Scientist: What surface does this minibinder cover on the DUF3347 domain-containing protein from Myxococcia?

Colleague: It lies across a methionine-rich helical face, the strands beside it and some bordering loops. All the structures and binding effects here come from a prediction model, with none measured at the bench.

Scientist: The target sequence is MKPILESYLRIANSLATDSLDGVRQKAGAIAKQAAALDSGSVSGEHAAHYKNVPTNLKKAAQALSKANTLDDAREAFKKLSMPMAMWVTMSKPKDMDVLYCAMAKASWVQKHGNVRNPYYGPKMLDCGEVVGGENHAAHKH

The starting binder, our first working design, is SDKEVDEFYDELEEIVDEVIESGDKELQKEFADILFVKMHEEEDVDKANTYLVFYQILEKYIEENQ

Here is the predicted structure of the unmutated complex.
Amino acid sequence: MKPILESYLRIANSLATDSLDGVRQKAGAIAKQAAALDSGSVSGEHAAHYKNVPTNLKKAAQALSKANTLDDAREAFKKLSMPMAMWVTMSKPKDMDVLYCAMAKASWVQKHGNVRNPYYGPKMLDCGEVVGGENHAAHKH
Amino acid sequence: SDKEVDEFYDELEEIVDEVIESGDKELQKEFADILFVKMHEEEDVDKANTYLVFYQILEKYIEENQ
Repeated sequence: MKPILESYLRIANSLATDSLDGVRQKAGAIAKQAAALDSGSVSGEHAAHYKNVPTNLKKAAQALSKANTLDDAREAFKKLSMPMAMWVTMSKPKDMDVLYCAMAKASWVQKHGNVRNPYYGPKMLDCGEVVGGENHAAHKH
Repeated sequence: SDKEVDEFYDELEEIVDEVIESGDKELQKEFADILFVKMHEEEDVDKANTYLVFYQILEKYIEENQ
């Protein structure tokens, strides 16, 4: 999962700057790495909740690897972000947050820090609230 | 529509707040399982994201208050 997360975060950063640079190539890498994961060998805590994560990552990353516009890439990234958020919630990798932007109706994962919205980029870079932060998402601030 | 999703978000938020405030740990776990299932059944991606958000909020609350 760590190589998948690394590629995911680089895609998120490109989209946050209104760029497709590296997006399709990193998405292709995610699809290949997710296809190599055996969903039947995912064991330990919450195994029932994780069984669909590799398949959902592969499908969404394949779609993202074919995106030719920012709009298409962001739509596919919305779908890629859902299994990533599931994994982050269960595995709790160091210094990662799940965010939600009500304007985008979408979640994403980023490193803890300033909000960097991948769906709007510079237009609304700070649109997002940390899911499960100090309050419920709707009551934050 | 955006309006429908906003209303769904507000409705689900009220329900989750009530489940948390109930103090009923068995209900909280059961409702988290319901949110998980609904998220995977939902065909509208915006509504599925809403289930995901509240699933994550409730799961984090459960873990912190065990």

The first mutant combines D6S, Y9K and Y55H. Binder D6 forms a salt bridge with target K105, Y9 rests on target Y100, and Y55 hydrogen-bonds to target H49 and touches M86. What happens?

Colleague: It underperforms in silico, with no reliable placement on the target. Losing a charge pair and two tyrosines may be too much, but their effects can't be separated.

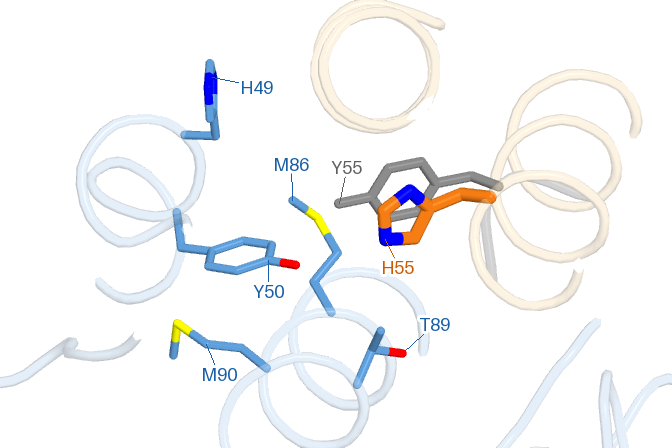
Y55H near target H49, M86 and T89, with the old side chain gray, the new one orange and target residues blue. Dashes in these pictures mark polar contacts in a single prediction; the discussion ignores those that don't recur across predictions.

Scientist: What about D33E, N49Q and L52I? Binder D33 grazes target H49, N49 touches M82 and A106 and hydrogen-bonds to S107, and L52 lies against M82 and M86.

Colleague: Predicted affinity falls, and the pose is uncertain. These substitutions are conservative, so length or branching may matter here.

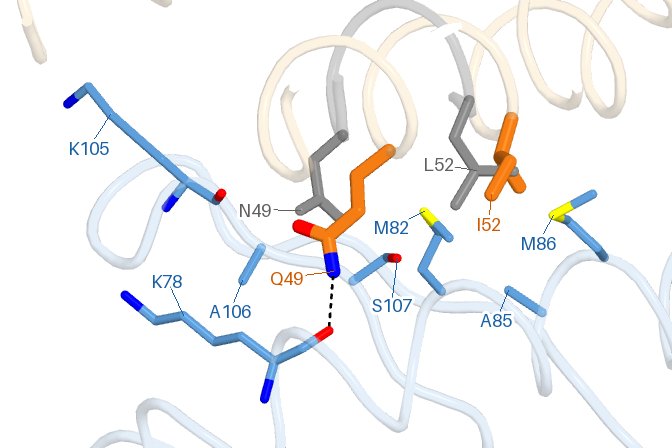
N49Q and L52I near target M82, M86, A106 and S107.

Scientist: And D46W with N49I? Binder D46 pairs with target K78 and touches K105, while N49 bonds to S107.

Colleague: The pair is expected to hurt, and no dependable complex emerges. Neither replacement can keep those polar side-chain interactions, a possible cause.

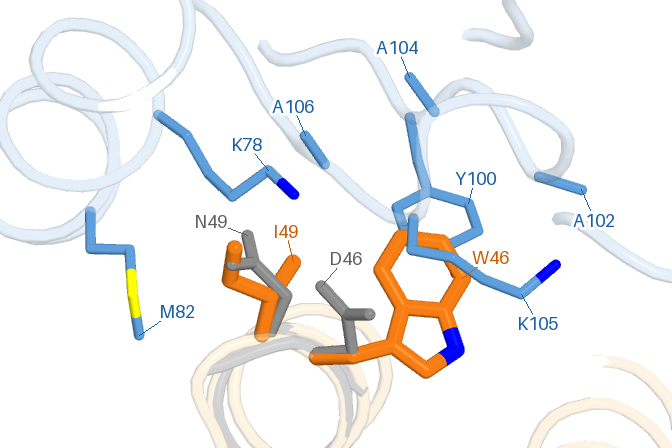
D46W and N49I overlaid on the working design's pose, near target K78, M82 and K105.

Scientist: Take Q56R alone. In the binder's third helix, Q56 hydrogen-bonds to target T89 and the A85 backbone, and touches V98 and V131.

Colleague: Predicted affinity rises sharply, making this the working design. R56 keeps T89 and both valines but trades the A85 bond for one to the V131 backbone. Arginine's reach probably suits this span from helix to loop. The pose also shifts: binder F36 moves from target M86 to M90, and binder H40 meets target H49 and M86.

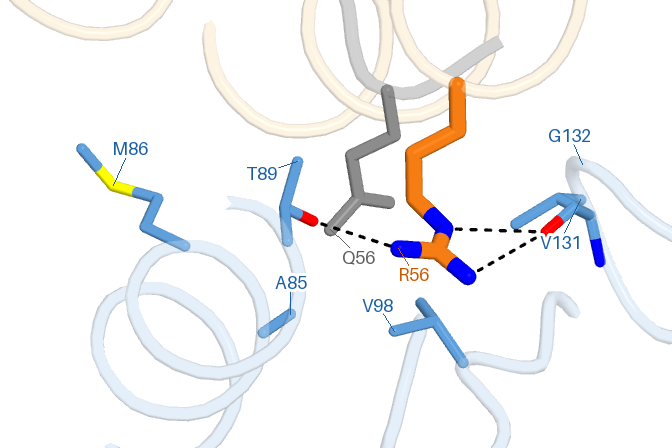
Q56R among target A85, T89, V98 and V131.

Scientist: In the binder's second helix, F36 now lies against target H49 and M90. How does F36T fare?

Colleague: It is inferior by the score. Threonine keeps H49 but loses M90, and binder H40 leaves M86. It is probably too small to span the patch.

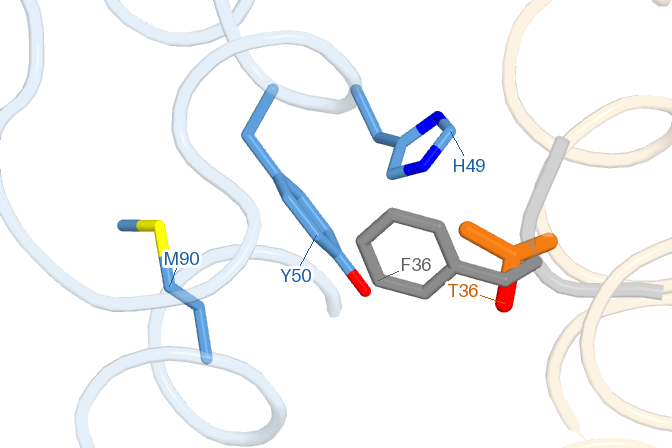
F36T beside target H49, Y50 and M90.

Scientist: Suppose F36L replaces that same ring, along with E64G, at a binder position with no steady target contact?

Colleague: This mutant underperforms in silico. Leucine keeps M90 but loses target H49, although binder M39 regains M86. Neither substitute reaches both partners as phenylalanine does here, though glycine could also weaken the helix.

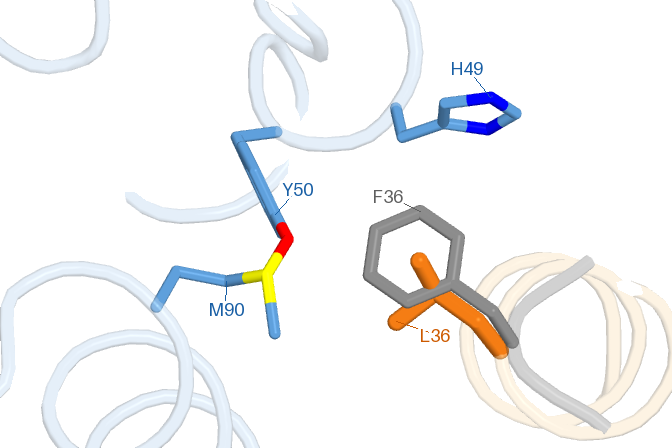
F36L beside target H49, Y50 and M90.

Scientist: Binder I57 only brushes target G132. What does I57E do?

Colleague: It is predicted to be harmless, with no clear gain, and isn't kept. Glutamate hydrogen-bonds to the G132 backbone, perhaps merely replacing a bond to water.

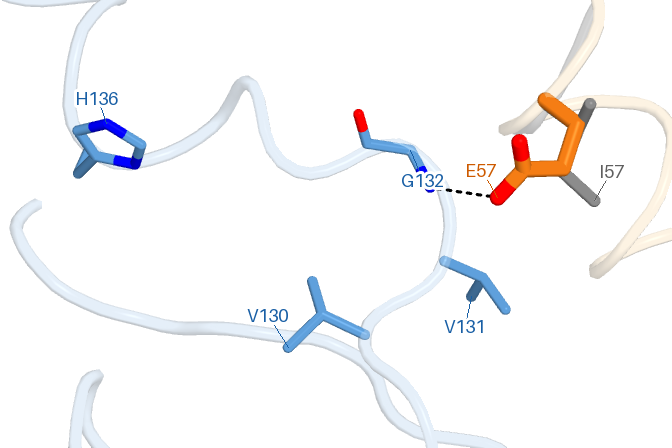
I57E near target V131, G132 and H136.

Scientist: Consider Y9F, H40A and N49S together. Binder Y9 rests on target Y100, H40 touches M86 and bonds to the backbone of target H49, and N49 bonds to S107.

Colleague: The mutant outperforms in silico and becomes the working design. F9 keeps Y100, while A40 hardly reaches the target. S49 touches Y100 and bonds to both the side chain and backbone of S107. Binder V45 moves from M82 to target K78 and K79, and binder D46 loses its salt bridge. Smaller side chains may let the helices settle better, but no mutation can take sole credit.

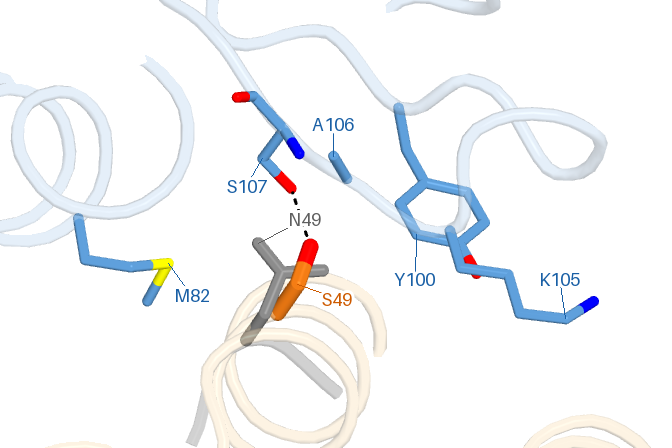
N49S among target Y100, A106 and S107.

Scientist: How about E26K, T50A and K60Q? Binder E26 has no steady partner, T50 skims target Y100, and K60 rests on G132.

Colleague: Predicted affinity is about level, so the working design stays. K26 and A50 make no lasting contact, while Q60 keeps G132 and bonds to the G133 backbone. These positions seem tolerant.

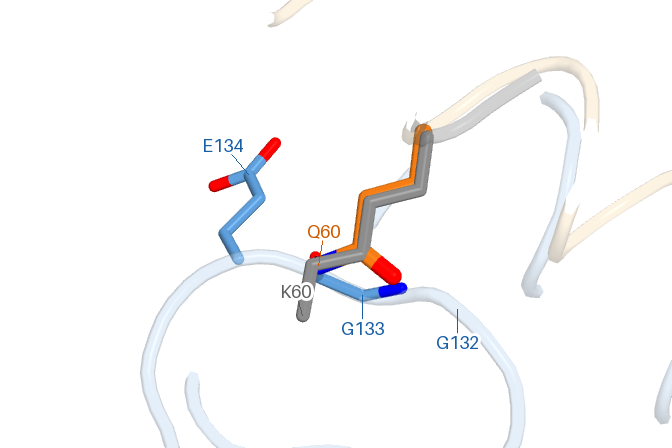
K60Q beside target G132, G133 and E134.

Scientist: Then F9V, D33S and L52V? Binder F9 sits on target Y100, D33 is near the like-charged target E45, and L52 contacts M82, A85 and V98.

Colleague: They are expected to hurt badly. V9 and V52 only graze their partners, and S33 has no steady contact. Lost hydrophobic packing probably outweighs any relief from charge repulsion.

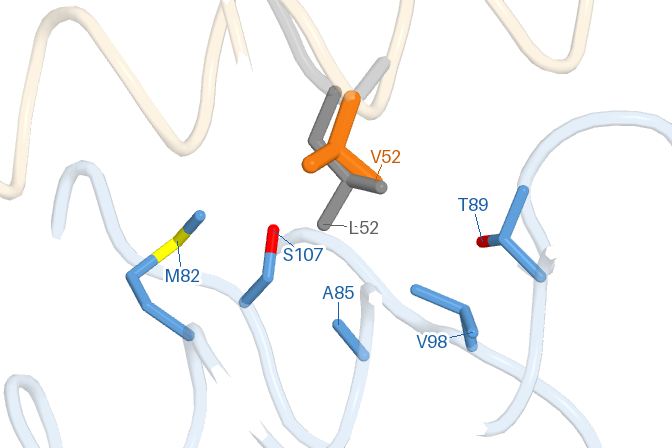
L52V among target M82, A85 and V98.

Scientist: What of S49I, L52K and R56Y? Binder S49 bonds to target S107, L52 fills that hydrophobic patch, and R56 links T89 to the V131 backbone.

Colleague: Predicted affinity falls steeply, and the model can't settle on a pose. Burying a lysine or disrupting either hydrogen-bonding site could be responsible.

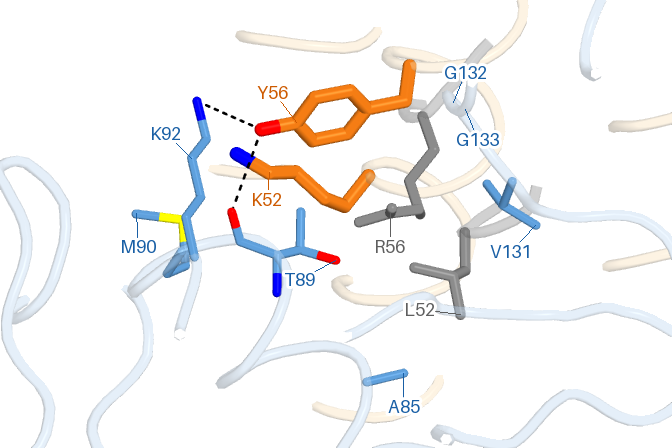
L52K and R56Y near target A85, T89 and V131.

Scientist: And M39V, A48T and L52E? All three original binder residues touch target M82, with M39 also on M86 and L52 on A85 and V98.

Colleague: The combination is predicted to be very harmful and leaves the placement unresolved. A charge facing nonpolar residues is a plausible cause, though the other mutations may also disturb packing around M82.

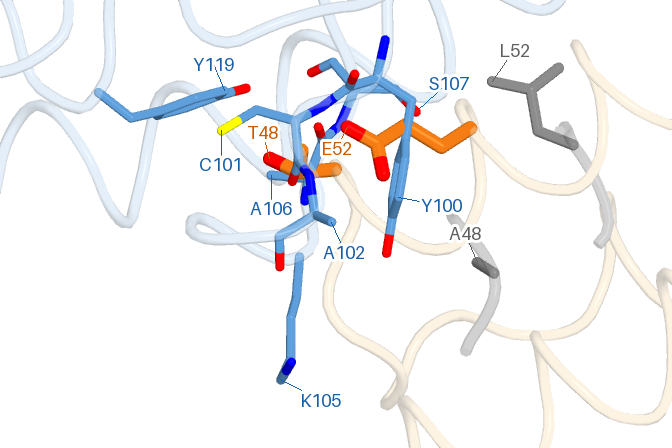
A48T and L52E overlaid on the working design's pose, with target Y100, A106 and S107.

Scientist: Binder V45 leans on target K78 and K79, while S49 touches Y100 and bonds to S107. What follows from V45E with S49A?

Colleague: The mutant is inferior by the score. The new glutamate forms a salt bridge with K79, and binder D46 regains one with K78, but A49 keeps only Y100. Exposed charge pairs may not repay the lost S107 bonds.

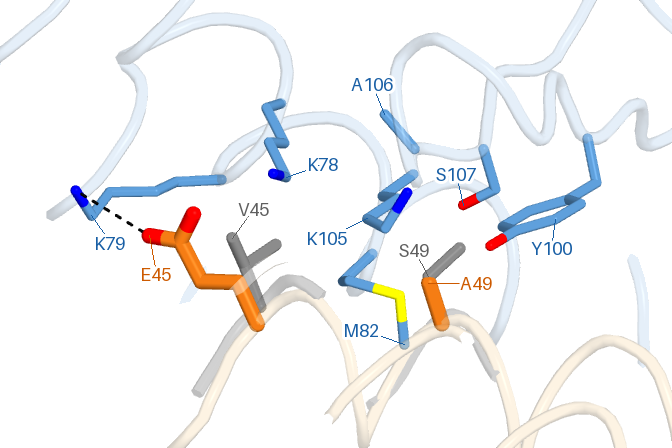
V45E and S49A near target K78, K79, Y100 and S107.

Scientist: Take V37S, S49V and V53S. Binder V37 touches target H49, S49 bonds to S107, and V53 contacts Y100 and V131.

Colleague: It underperforms heavily in silico, without a trustworthy pose. It puts hydroxyls where valines packed and a valine where a hydroxyl bonded, and any of these could be costly.

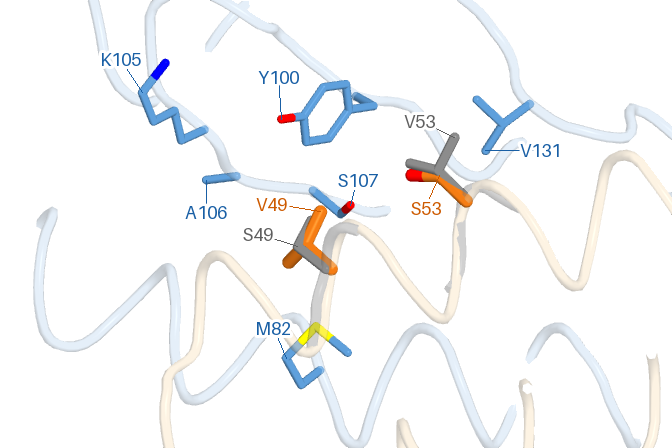
S49V and V53S overlaid on the working design's pose, near target Y100, S107 and V131.

Scientist: What about D33E with D46G? Binder D33 sits near target E45, and D46 touches K105.

Colleague: The pair is predicted to be helpful and joins the working design. Binder E33 remains near target E45 but reaches a hydrogen bond to target H46, while G46 scarcely meets K105. Binder F36 regains M90 and S49 adds A106. The new bond or a closer fit could explain the gain.

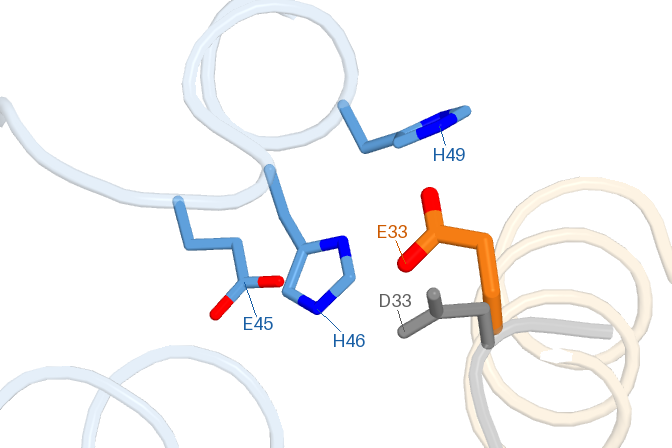
D33E near target E45, H46 and H49.

Scientist: Binder S49 now touches target Y100 and A106 and bonds to S107. What if S49N alone restores the starting residue?

Colleague: Predicted affinity falls a long way. Asparagine keeps all those contacts, yet binder V45 loses K78 and K79, and L52 loses V98. The larger side chain probably props the helix away from the target. This isolates serine's value in the working design.

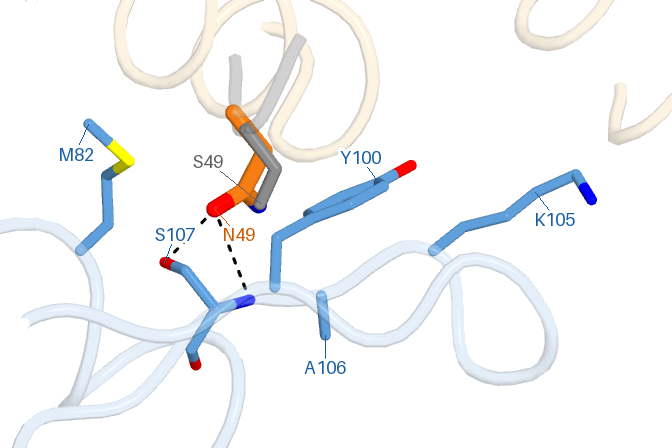
S49N among target Y100, A106 and S107.

Scientist: Binder E33 bonds to target H46 while sitting near target E45. How does reversing its charge with E33K fare?

Colleague: It is about equal by the score and isn't carried forward. Lysine finds no steady partner. Either the lost bond and the relieved repulsion cancel, or this position matters little, which would point toward D46G for the earlier gain.

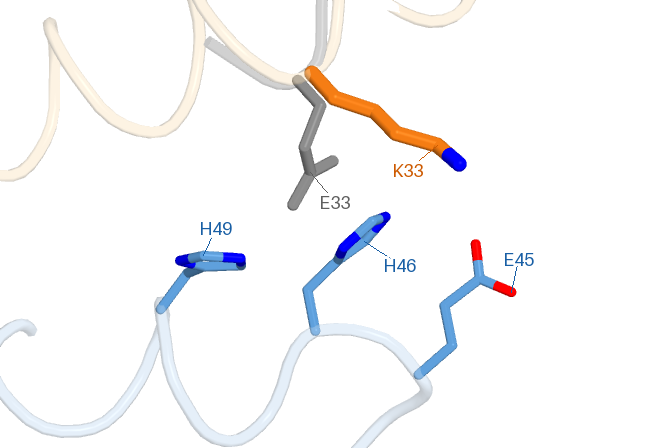
E33K near target E45, H46 and H49.

Scientist: And L52F with K60R? Binder L52 contacts target M82 and V98, while K60 lies along G132 and G133 and bonds to the G133 backbone.

Colleague: They are expected to hurt considerably. F52 adds A85 and T89, and R60 bonds to the G132 backbone instead. But binder A48 loses M82, F36 loses M90, and S49 loses its bond to the S107 side chain. The ring may wedge the interface apart, though K60R could contribute.

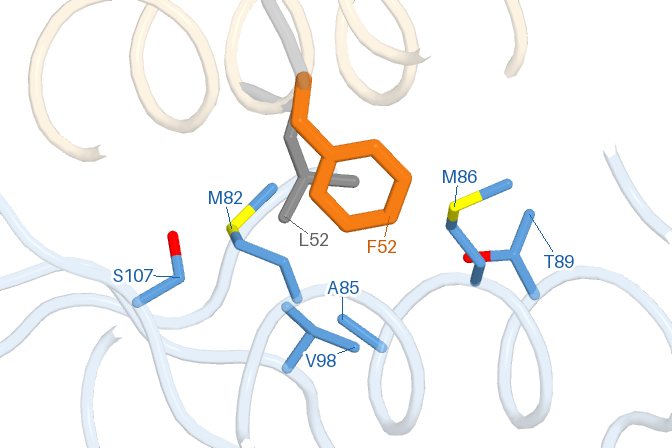
L52F among target M82, A85, T89 and V98.

Scientist: Which design comes out best overall?

Colleague: The one carrying Y9F, D33E, H40A, D46G, N49S and Q56R. It far outperforms the start in silico and has a confidently predicted interface. Its sequence is SDKEVDEFFDELEEIVDEVIESGDKELQKEFAEILFVKMAEEEDVGKASTYLVFYRILEKYIEENQ

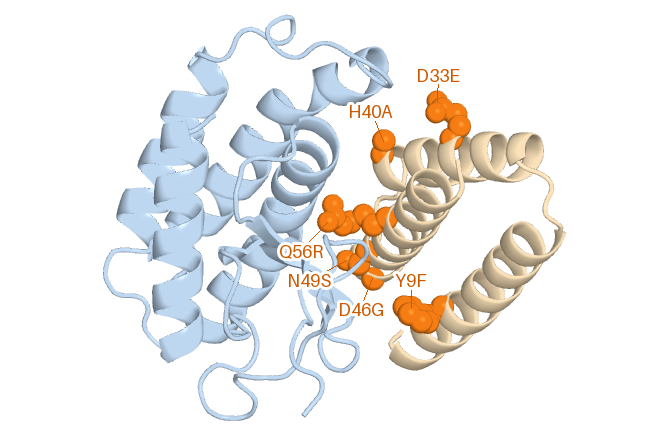
The final complex, with the target pale blue, the binder pale orange and side chains that differ from the start as orange spheres.

Scientist: So what does this target want from a binder?

Colleague: The predictions most clearly favor arginine at binder position 56, linking target T89 to the V131 backbone; a small serine at 49, bonding to S107; and phenylalanine at 36, spanning target H49 and M90.

Around these, the favored design has nonpolar binder residues: M39, A48 and L52 on target M82, and F9 and V53 on Y100. Leucine seems the right size at 52, although it was only changed alongside other mutations. At the edges, binder D6 and E63 pair with target K105 and K92, while positions 33 and 57 tolerate some variation.

The predictions argue against larger or nonpolar residues at 49, shrinking 36, and charge or altered bulk at 52. An added salt bridge or hydrogen bond appears to be worth little unless the central helix keeps its close fit.